Client: A tryptophan stands out in this site on an arachnid THO complex subunit 6 homolog, and I have a nanobody to fit against it.

The target: MDILKQYYTTVFAQEFSPCGKYLAAGNNYGKIAVFNISSFFIGDDTIQLEESRHPMYKFTAHNSSIYALASTDKFLISGGIGNICGWSWNDIKKKEAKVLWKFTITQGESLTKPEVNSMIINPKNGQMLLYAGCGDNKIYVWDLEHGSLLLVKI

The starting nanobody: QVQLQESGGGLVQAGGSLRLSCAASGSVRSIWSAGWYRQAPGKQRELVAHSSFSGSTKYADSVKGRFTISRDNAKNTVYLQMNSLKPEDTAVYYCNARVLLDDPDLKNYWGQGTQVTVSS

Co-folded model of the target and the binder:
């Protein structure tokens, strides 16, 4: 076991669950830690505070750093190198996360897979659009309702 | 390998009904979104009906009220119920689906098409 990895973990991305009770944090080793933060919003006692200091659940989402997370009512969405993964919030709450779906970022002319540096969800008029800013200086836009790449800018 | 197989096409008199089916087979976990397109001779392929991930539906104006898209997620099958058929509905109907594979990638597939002929 590499004990030094335990001390050099860096959180790059955070995202709340839709209900506001959970906080997901992605780190430089591709892991997501999920915290139950419900106790932060009531008068604390020591037991409640101690329980909320530790993740309720951790899982590996990518083999690379996670720089971006996004959320919908149904999904936690994480960005890695060359792909974007979707996870069910219901599975996460049961501590049974498994990748539910994946978008691959591959251009026919690209020889390298770009990292996902940022993500935003823009719900417009019944469309759920995922915008991903990537290391190849492009913005990828997916239509989550159709599961398809809509456009690529610059 | 994923294949989309259409069935249910054929010859029908104007005013009649047909139900098209599109079954996804192979290493398929589920259908994410799917639609029916049609192409008449000498014309471009056009969207007829689409069912999104959330179950939202969209129809071409020419078929609204007459056609209904639905799906059976347990069977990985998409249906198009076509009522009050008109000669103008004569075309080859194609299934298009965004499919979630066993290695959870999303891929787009087309069926080979099924002929619908509406006689006057």
């Amino acid at each position: 076991m590499d004990i030094l990895k335990q001390y050099y973990t860096t959180v790059f991305a955070q995202e709340f669950s839709p209900c506001g009770k959970y906080l997901a944090a992605g780190n430089n080793y591709g892991k997501i830690a999920v915290f139950n933060i419900s106790s932060f919003f009531i008068g604390d006692d020591t037991i409640q505070l101690e329980e909320s200091r530790h993740p309720m659940y951790k899982f590996t989402a990518h083999n690379s750093s996670i720089y971006a997370l996004a959320s919908t009512d149904k999904f936690l969405i994480s960005g890695g190198i060359g792909n974007i993964c979707g996870w069910s919030w219901n599975d996460i709450k049961k501590k049974e996360a498994k990748v539910l779906w994946k978008f691959t970022i591959t251009q026919g002319e690209s020889l390298t897979k770009p990292e996902v540096n940022s993500m935003i969800i823009n719900p417009k008029n019944g469309q759920m659009l995922l915008y991903a800013g990537c290391g190849d200086n492009k913005i990828y836009v997916w239509d989550l309702e159709h599961g398809s790449l809509l456009l690529v800018k610059i | 390998q994923v294949q989309l197989q259409e069935s249910g096409g054929g010859l029908v008199q104007a005013g009649g009904s047909l139900r098209l089916s599109c079954a996804a087979s192979g290493s398929v976990r589920s259908i994410w979104s799917a639609g029916w397109y049609r192409q008449a001779p000498g014309k471009q392929r056009e969207l007829v009906a689409h069912s999104s991930f959330s179950g939202s539906t969209k129809y071409a104006d020419s078929v609204k009220g007459r056609f209904t898209i639905s799906r059976d997620n347990a069977k990985n099958t998409v249906y198009l119920q076509m009522n009050s058929l008109k000669p103008e509905d004569t075309a080859v109907y194609y299934c298009n689906a965004r499919v979630l594979l066993d290695d959870p990638d999303l891929k787009n597939y087309w069926g080979q098409g099924t002929q619908v002929t509406v006689s006057s």

Consultant: Every structure and outcome here is computed, with no experimental check. Numbering runs sequentially along each chain, not by an antibody scheme. The tryptophan is the target's Trp101, and the nanobody also meets a nearby stretch from Leu144 to Ser148. The best design so far serves as our template.

Client: Tell me whether Trp32→Thr, in CDR1, leaves predicted binding better or worse.

Consultant: Far worse. The binder's Trp32 lies against target Phe75, Trp101, His146 and Gly147 and hydrogen-bonds to the Leu144 backbone. With threonine, no reliable complex emerges, probably because it is too small to span that surface.

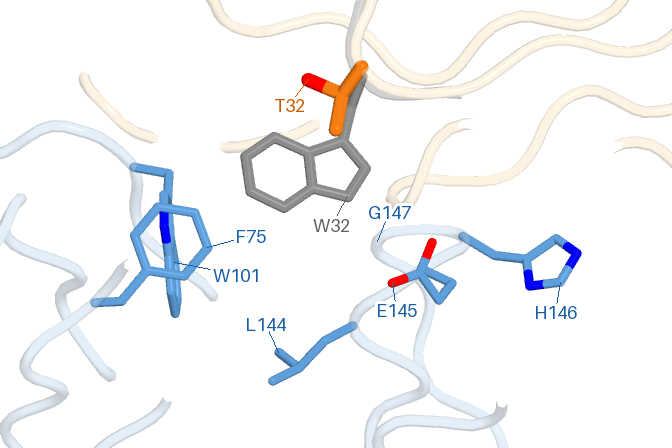
Trp32→Thr overlaid on the template's pose near target Phe75, Trp101 and His146, with the old side chain gray, the new orange and target residues blue. Only one of the repeated predictions is pictured each time, with dashes for its possible hydrogen bonds; the discussion ignores those that don't recur across predictions.

Client: Tell me whether Leu106→Ile, in CDR3, affects binding.

Consultant: It seems to: predicted binding improves, and this becomes the template. Both side chains rest on target Phe103. The backbone hydrogen bond to target Lys102 disappears, as does binder Arg98's bond to target Gly147, so the contacts don't explain the gain.

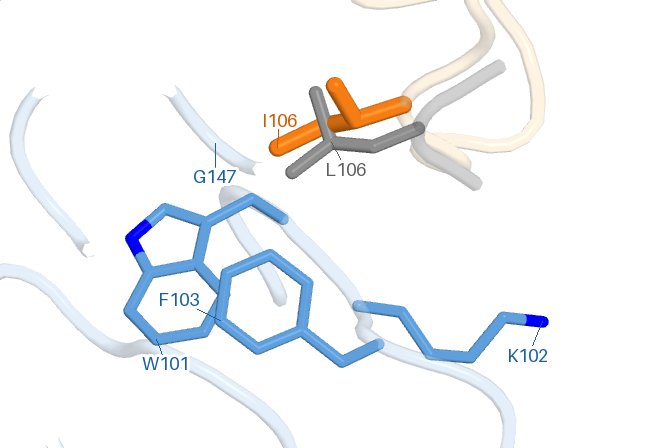
Leu106→Ile beside target Trp101, Lys102 and Phe103.

Client: True or false: Ser33→Ile in CDR1 with Ser54→Glu in CDR2 would boost predicted affinity.

Consultant: False; it drops sharply, and the pose becomes uncertain. The serines hydrogen-bond to the target's His146 backbone and Glu145, respectively. Isoleucine may crowd the first, and glutamate may repel the second, but I can't separate their effects.

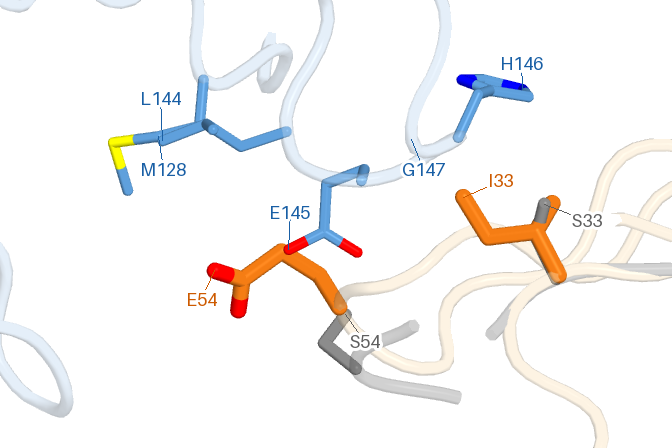
Ser33→Ile and Ser54→Glu overlaid on the template's pose near target Glu145 and His146.

Client: Do Phe53→Val in CDR2, plus Leu100→Val and Pro104→Tyr in CDR3, make a better binder?

Consultant: No, a worse one, as modelled. Val53 keeps target Phe75 but loses Glu145, Val100 stays on target Trp101, and Tyr104 spreads further along the target from Val99 to Lys102. Binder Ser33 and His50 lose their hydrogen bonds to target His146, which may outweigh new bonds from Trp32 and Arg98.

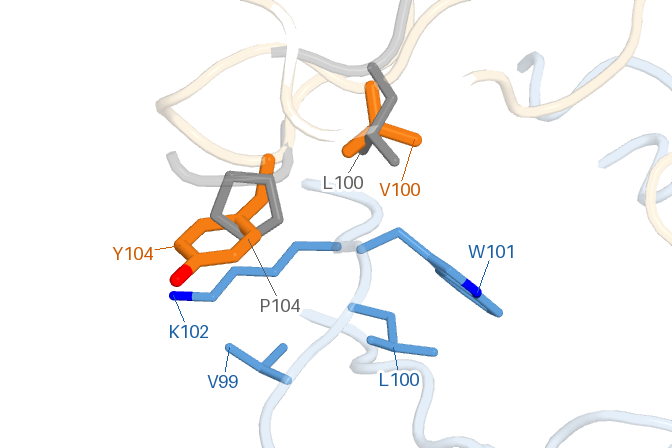
Pro104→Tyr and Leu100→Val beside target Val99, Leu100, Trp101 and Lys102.

Client: Does His50→Leu in CDR2 with Ile106→Ser leave binding intact?

Consultant: No, predicted binding is badly impaired. Leu50 still touches target His146 but cannot hydrogen-bond to it, and little Ser106 gives up target Phe103, only grazing Lys102 and Gly147. Either loss could be responsible.

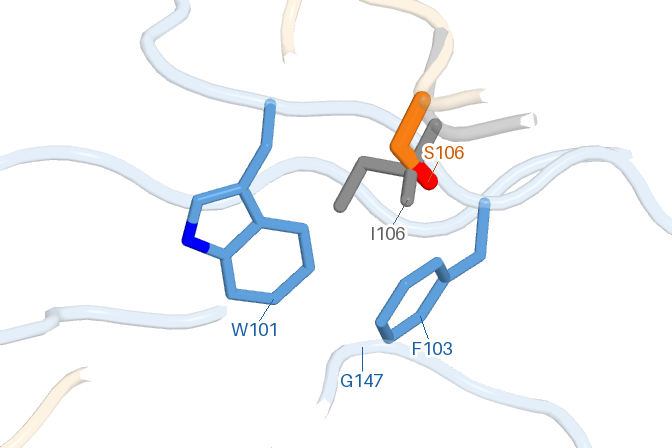
Ile106→Ser near target Trp101, Phe103 and Gly147.

Client: Is Phe53→Arg with Ser54→Tyr better or worse than the template?

Consultant: Far worse, by prediction. Arg53 keeps its contact with target Phe75 and its backbone bond to Glu145, while Tyr54 leans on Glu145 without serine's hydrogen bonds. Binder Trp32 also leaves Phe75, and His50 loses its bond to target His146, suggesting a disturbance beyond the substituted pair.

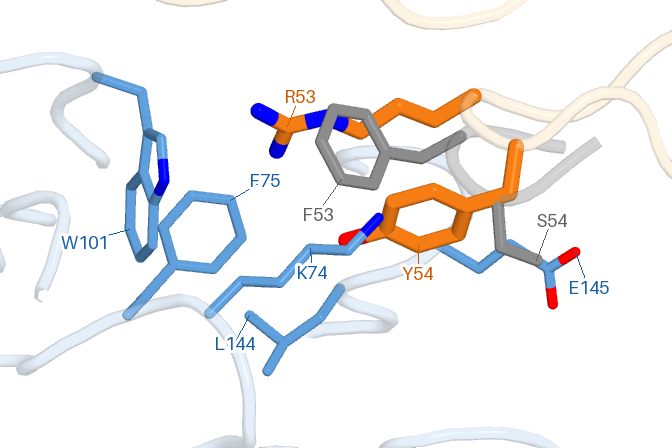
Phe53→Arg and Ser54→Tyr beside target Lys74, Phe75 and Glu145.

Client: Do Trp32→Thr, Phe53→His and Ile106→Asp together affect binding?

Consultant: They seem to: predicted binding weakens greatly, with no dependable pose. Side chains that covered the target's aromatic Phe75, Trp101 and Phe103 all become smaller or more polar. Thr32 was very damaging alone, so we learn little about the others.

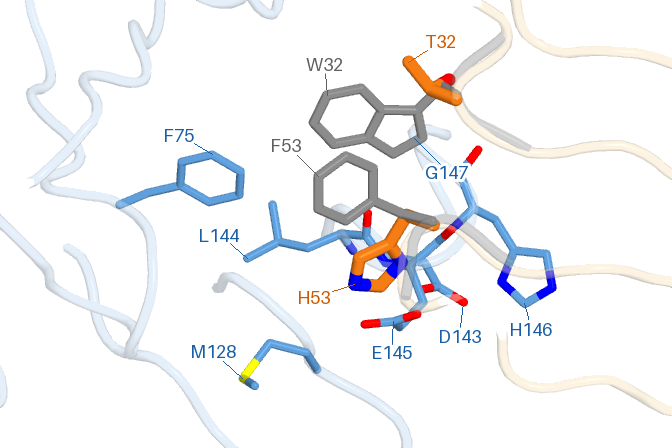
Phe53→His and Trp32→Thr overlaid on the template's pose near target Phe75, Glu145 and His146.

Client: True or false: Ser33→His, Ser52→Pro in CDR2 and Asp103→Trp in CDR3 would raise predicted affinity.

Consultant: False; it falls steeply, and the binder finds no settled position. In the template, Ser33 bonds to target His146 and Ser52 to Glu145, while Asp103 only brushes Lys102. Proline cannot donate a hydrogen bond, and the new rings may not fit, though the blame stays unassigned.

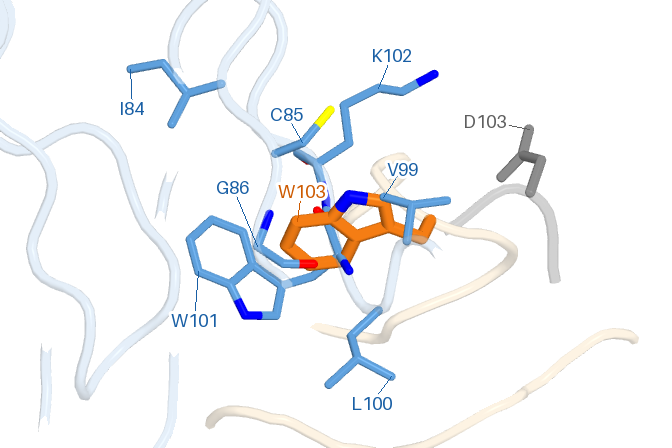
Asp103→Trp overlaid on the template's pose near target Val99, Trp101 and Lys102.

Client: Do Trp32→Leu, Ser54→Tyr and, in CDR3, Asp105→Thr make a better binder?

Consultant: No, a much worse one is predicted, without a trustworthy pose. The variant removes the broad ring at 32, the serine bonded to target Glu145, and the charge behind Asp105's salt bridge with target Lys102. Any of these could matter.

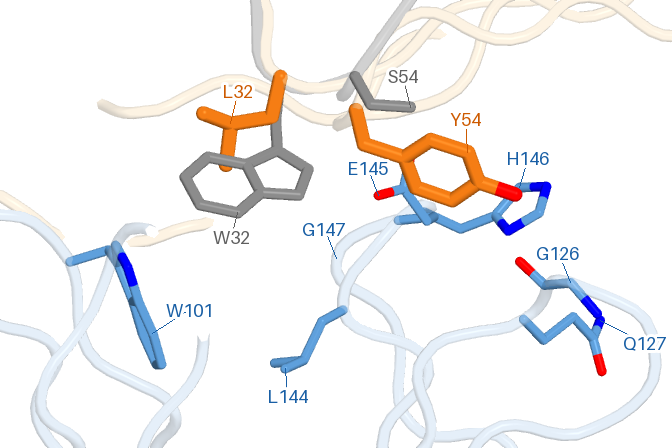
Ser54→Tyr and Trp32→Leu overlaid on the template's pose near target Trp101, Leu144 and Glu145.

Client: Does Ile106→Arg leave binding intact?

Consultant: No, modelled binding suffers severely, and no convincing complex forms. Isoleucine offers target Phe103 a compact, nonpolar partner. A long, positively charged side chain probably suits that spot poorly, especially with target Lys102 nearby.

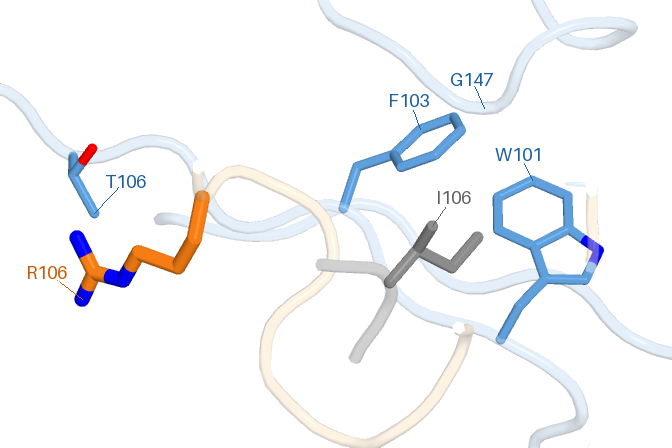
Ile106→Arg overlaid on the template's pose near target Trp101 and Phe103.

Client: Does Asp103→Gly leave binding better or worse?

Consultant: Neither; predicted binding looks about equal, and the template stays. Aspartate and glycine both just skim target Lys102, so this side chain seems to contribute little.

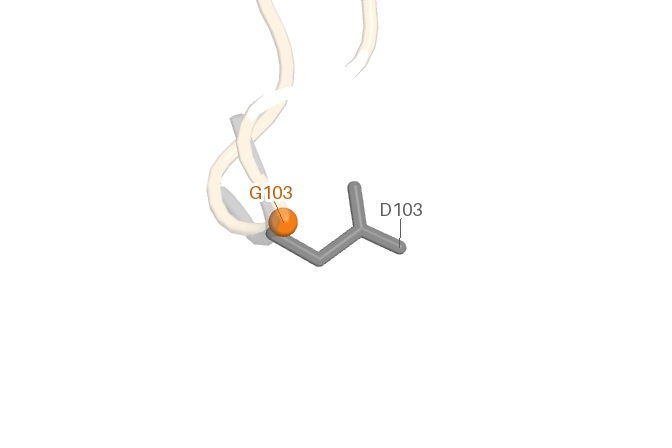
Asp103→Gly, with no target residue close enough to be drawn.

Client: Tell me whether Ser33→Glu, His50→Tyr and Asp105→Glu affect binding.

Consultant: They seem to: predicted binding is far weaker, and the pose is unresolved. Both Ser33 and His50 hydrogen-bond to target His146, and larger replacements may not fit there. Glu105 keeps the charge that pairs with target Lys102 but changes its reach. No substitution is isolated.

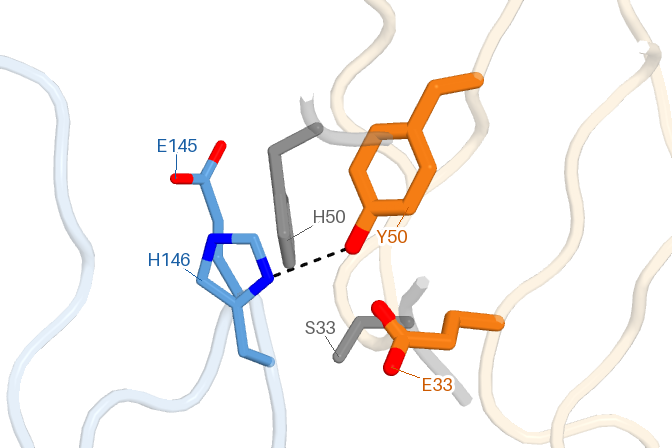
Ser33→Glu and His50→Tyr overlaid on the template's pose near target Glu145 and His146.

Client: True or false: Trp32→Tyr, with Arg98→Asn and Leu100→Ile in CDR3, would boost predicted affinity.

Consultant: True, it rises greatly, giving a new template. Tyr32 leaves target Phe75 but keeps Trp101, His146, Gly147 and the Leu144 backbone bond, and now nestles against Leu144 too. Where Arg98 rested on target Ser148, Asn98 hydrogen-bonds to the His146 backbone. Ile100 stays on target Trp101, and binder Arg29 gains a bond to the target's Val99 backbone. Keeping a ring at 32 while adding polar bonds plausibly helps, but the credit belongs to the set.

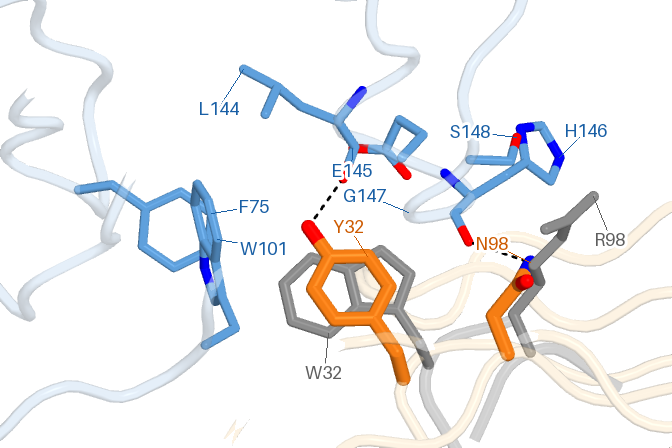
Trp32→Tyr and Arg98→Asn beside target Trp101, Leu144, His146 and Ser148.

Client: Do Phe53→Val and Ser54→Phe make this a better binder?

Consultant: Yes, the prediction improves, and both join the template. Phe54 trades serine's hydrogen bond to target Glu145 for broad contact with Thr72, Lys74, Phe75, Met128, Leu144 and Glu145. Val53 retains target Phe75 and the Glu145 backbone bond, and its backbone also bonds to Lys74. Filling that largely nonpolar patch may explain the gain. Since Val53 and an aromatic at 54 each appeared in weaker variants, context probably matters.

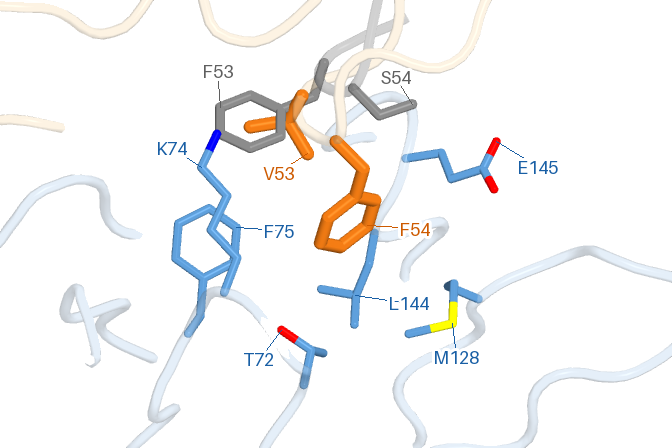
Ser54→Phe and Phe53→Val beside target Thr72, Lys74, Phe75, Met128, Leu144 and Glu145.

Client: Do Phe54→Tyr, Pro104→Leu and Ile106→Thr leave binding intact?

Consultant: No, predicted binding is impaired. Tyr54 hydrogen-bonds to target Thr72 but loses Met128 and Leu144. Leu104 and Thr106 keep backbone bonds to target Lys102, yet both lose the Trp101 contact their predecessors make in this template. Binder Asp105's salt bridge and Arg29's bond also go. New polar contacts apparently fail to cover these losses.

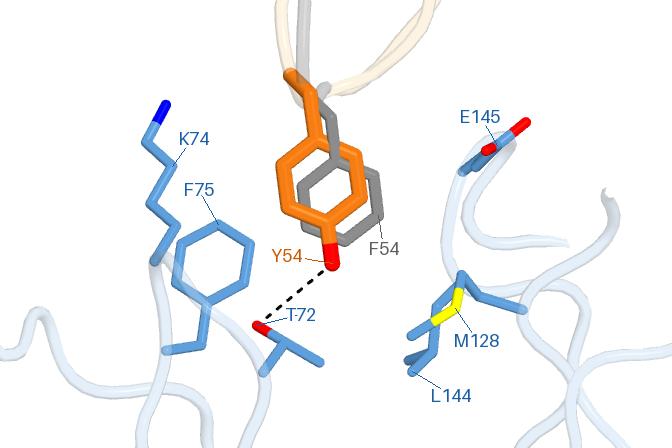
Phe54→Tyr near target Thr72, Phe75, Met128 and Leu144.

Client: Which design comes out best overall?

Consultant: The one carrying Trp32→Tyr, Phe53→Val, Ser54→Phe, Arg98→Asn, Leu100→Ile and Leu106→Ile. It is predicted to bind far better than the start, with a confidently modelled interface.

Its sequence: QVQLQESGGGLVQAGGSLRLSCAASGSVRSIYSAGWYRQAPGKQRELVAHSSVFGSTKYADSVKGRFTISRDNAKNTVYLQMNSLKPEDTAVYYCNANVILDDPDIKNYWGQGTQVTVSS

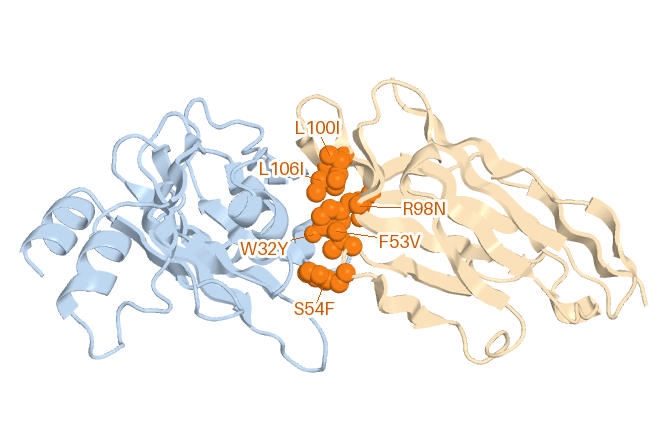
The final complex, target pale blue and binder pale orange, with side chains that differ from the start as orange spheres.

Client: So what does this target want from a binder?

Consultant: The predictions favor an aromatic at binder position 32, spanning target Trp101 and the Leu144 to Gly147 stretch. They favor compact nonpolar residues around the target's Trp101 and Phe103, namely Ile100, Pro104 and Ile106, and Val53 with Phe54 over the patch around target Phe75, Met128 and Leu144. Target His146 suits hydrogen-bonding partners like Ser33, His50 and Asn98, while target Lys102 takes backbone bonds from CDR3 and a salt bridge from Asp105. Binder position 103 tolerates glycine.

The clearest things to avoid are threonine at 32 and arginine at 106, each damaging alone. The predictions also disfavor enlarging Ser33, replacing His50, tyrosine at 54 and other polar residues at 106, though that evidence comes only from combined substitutions.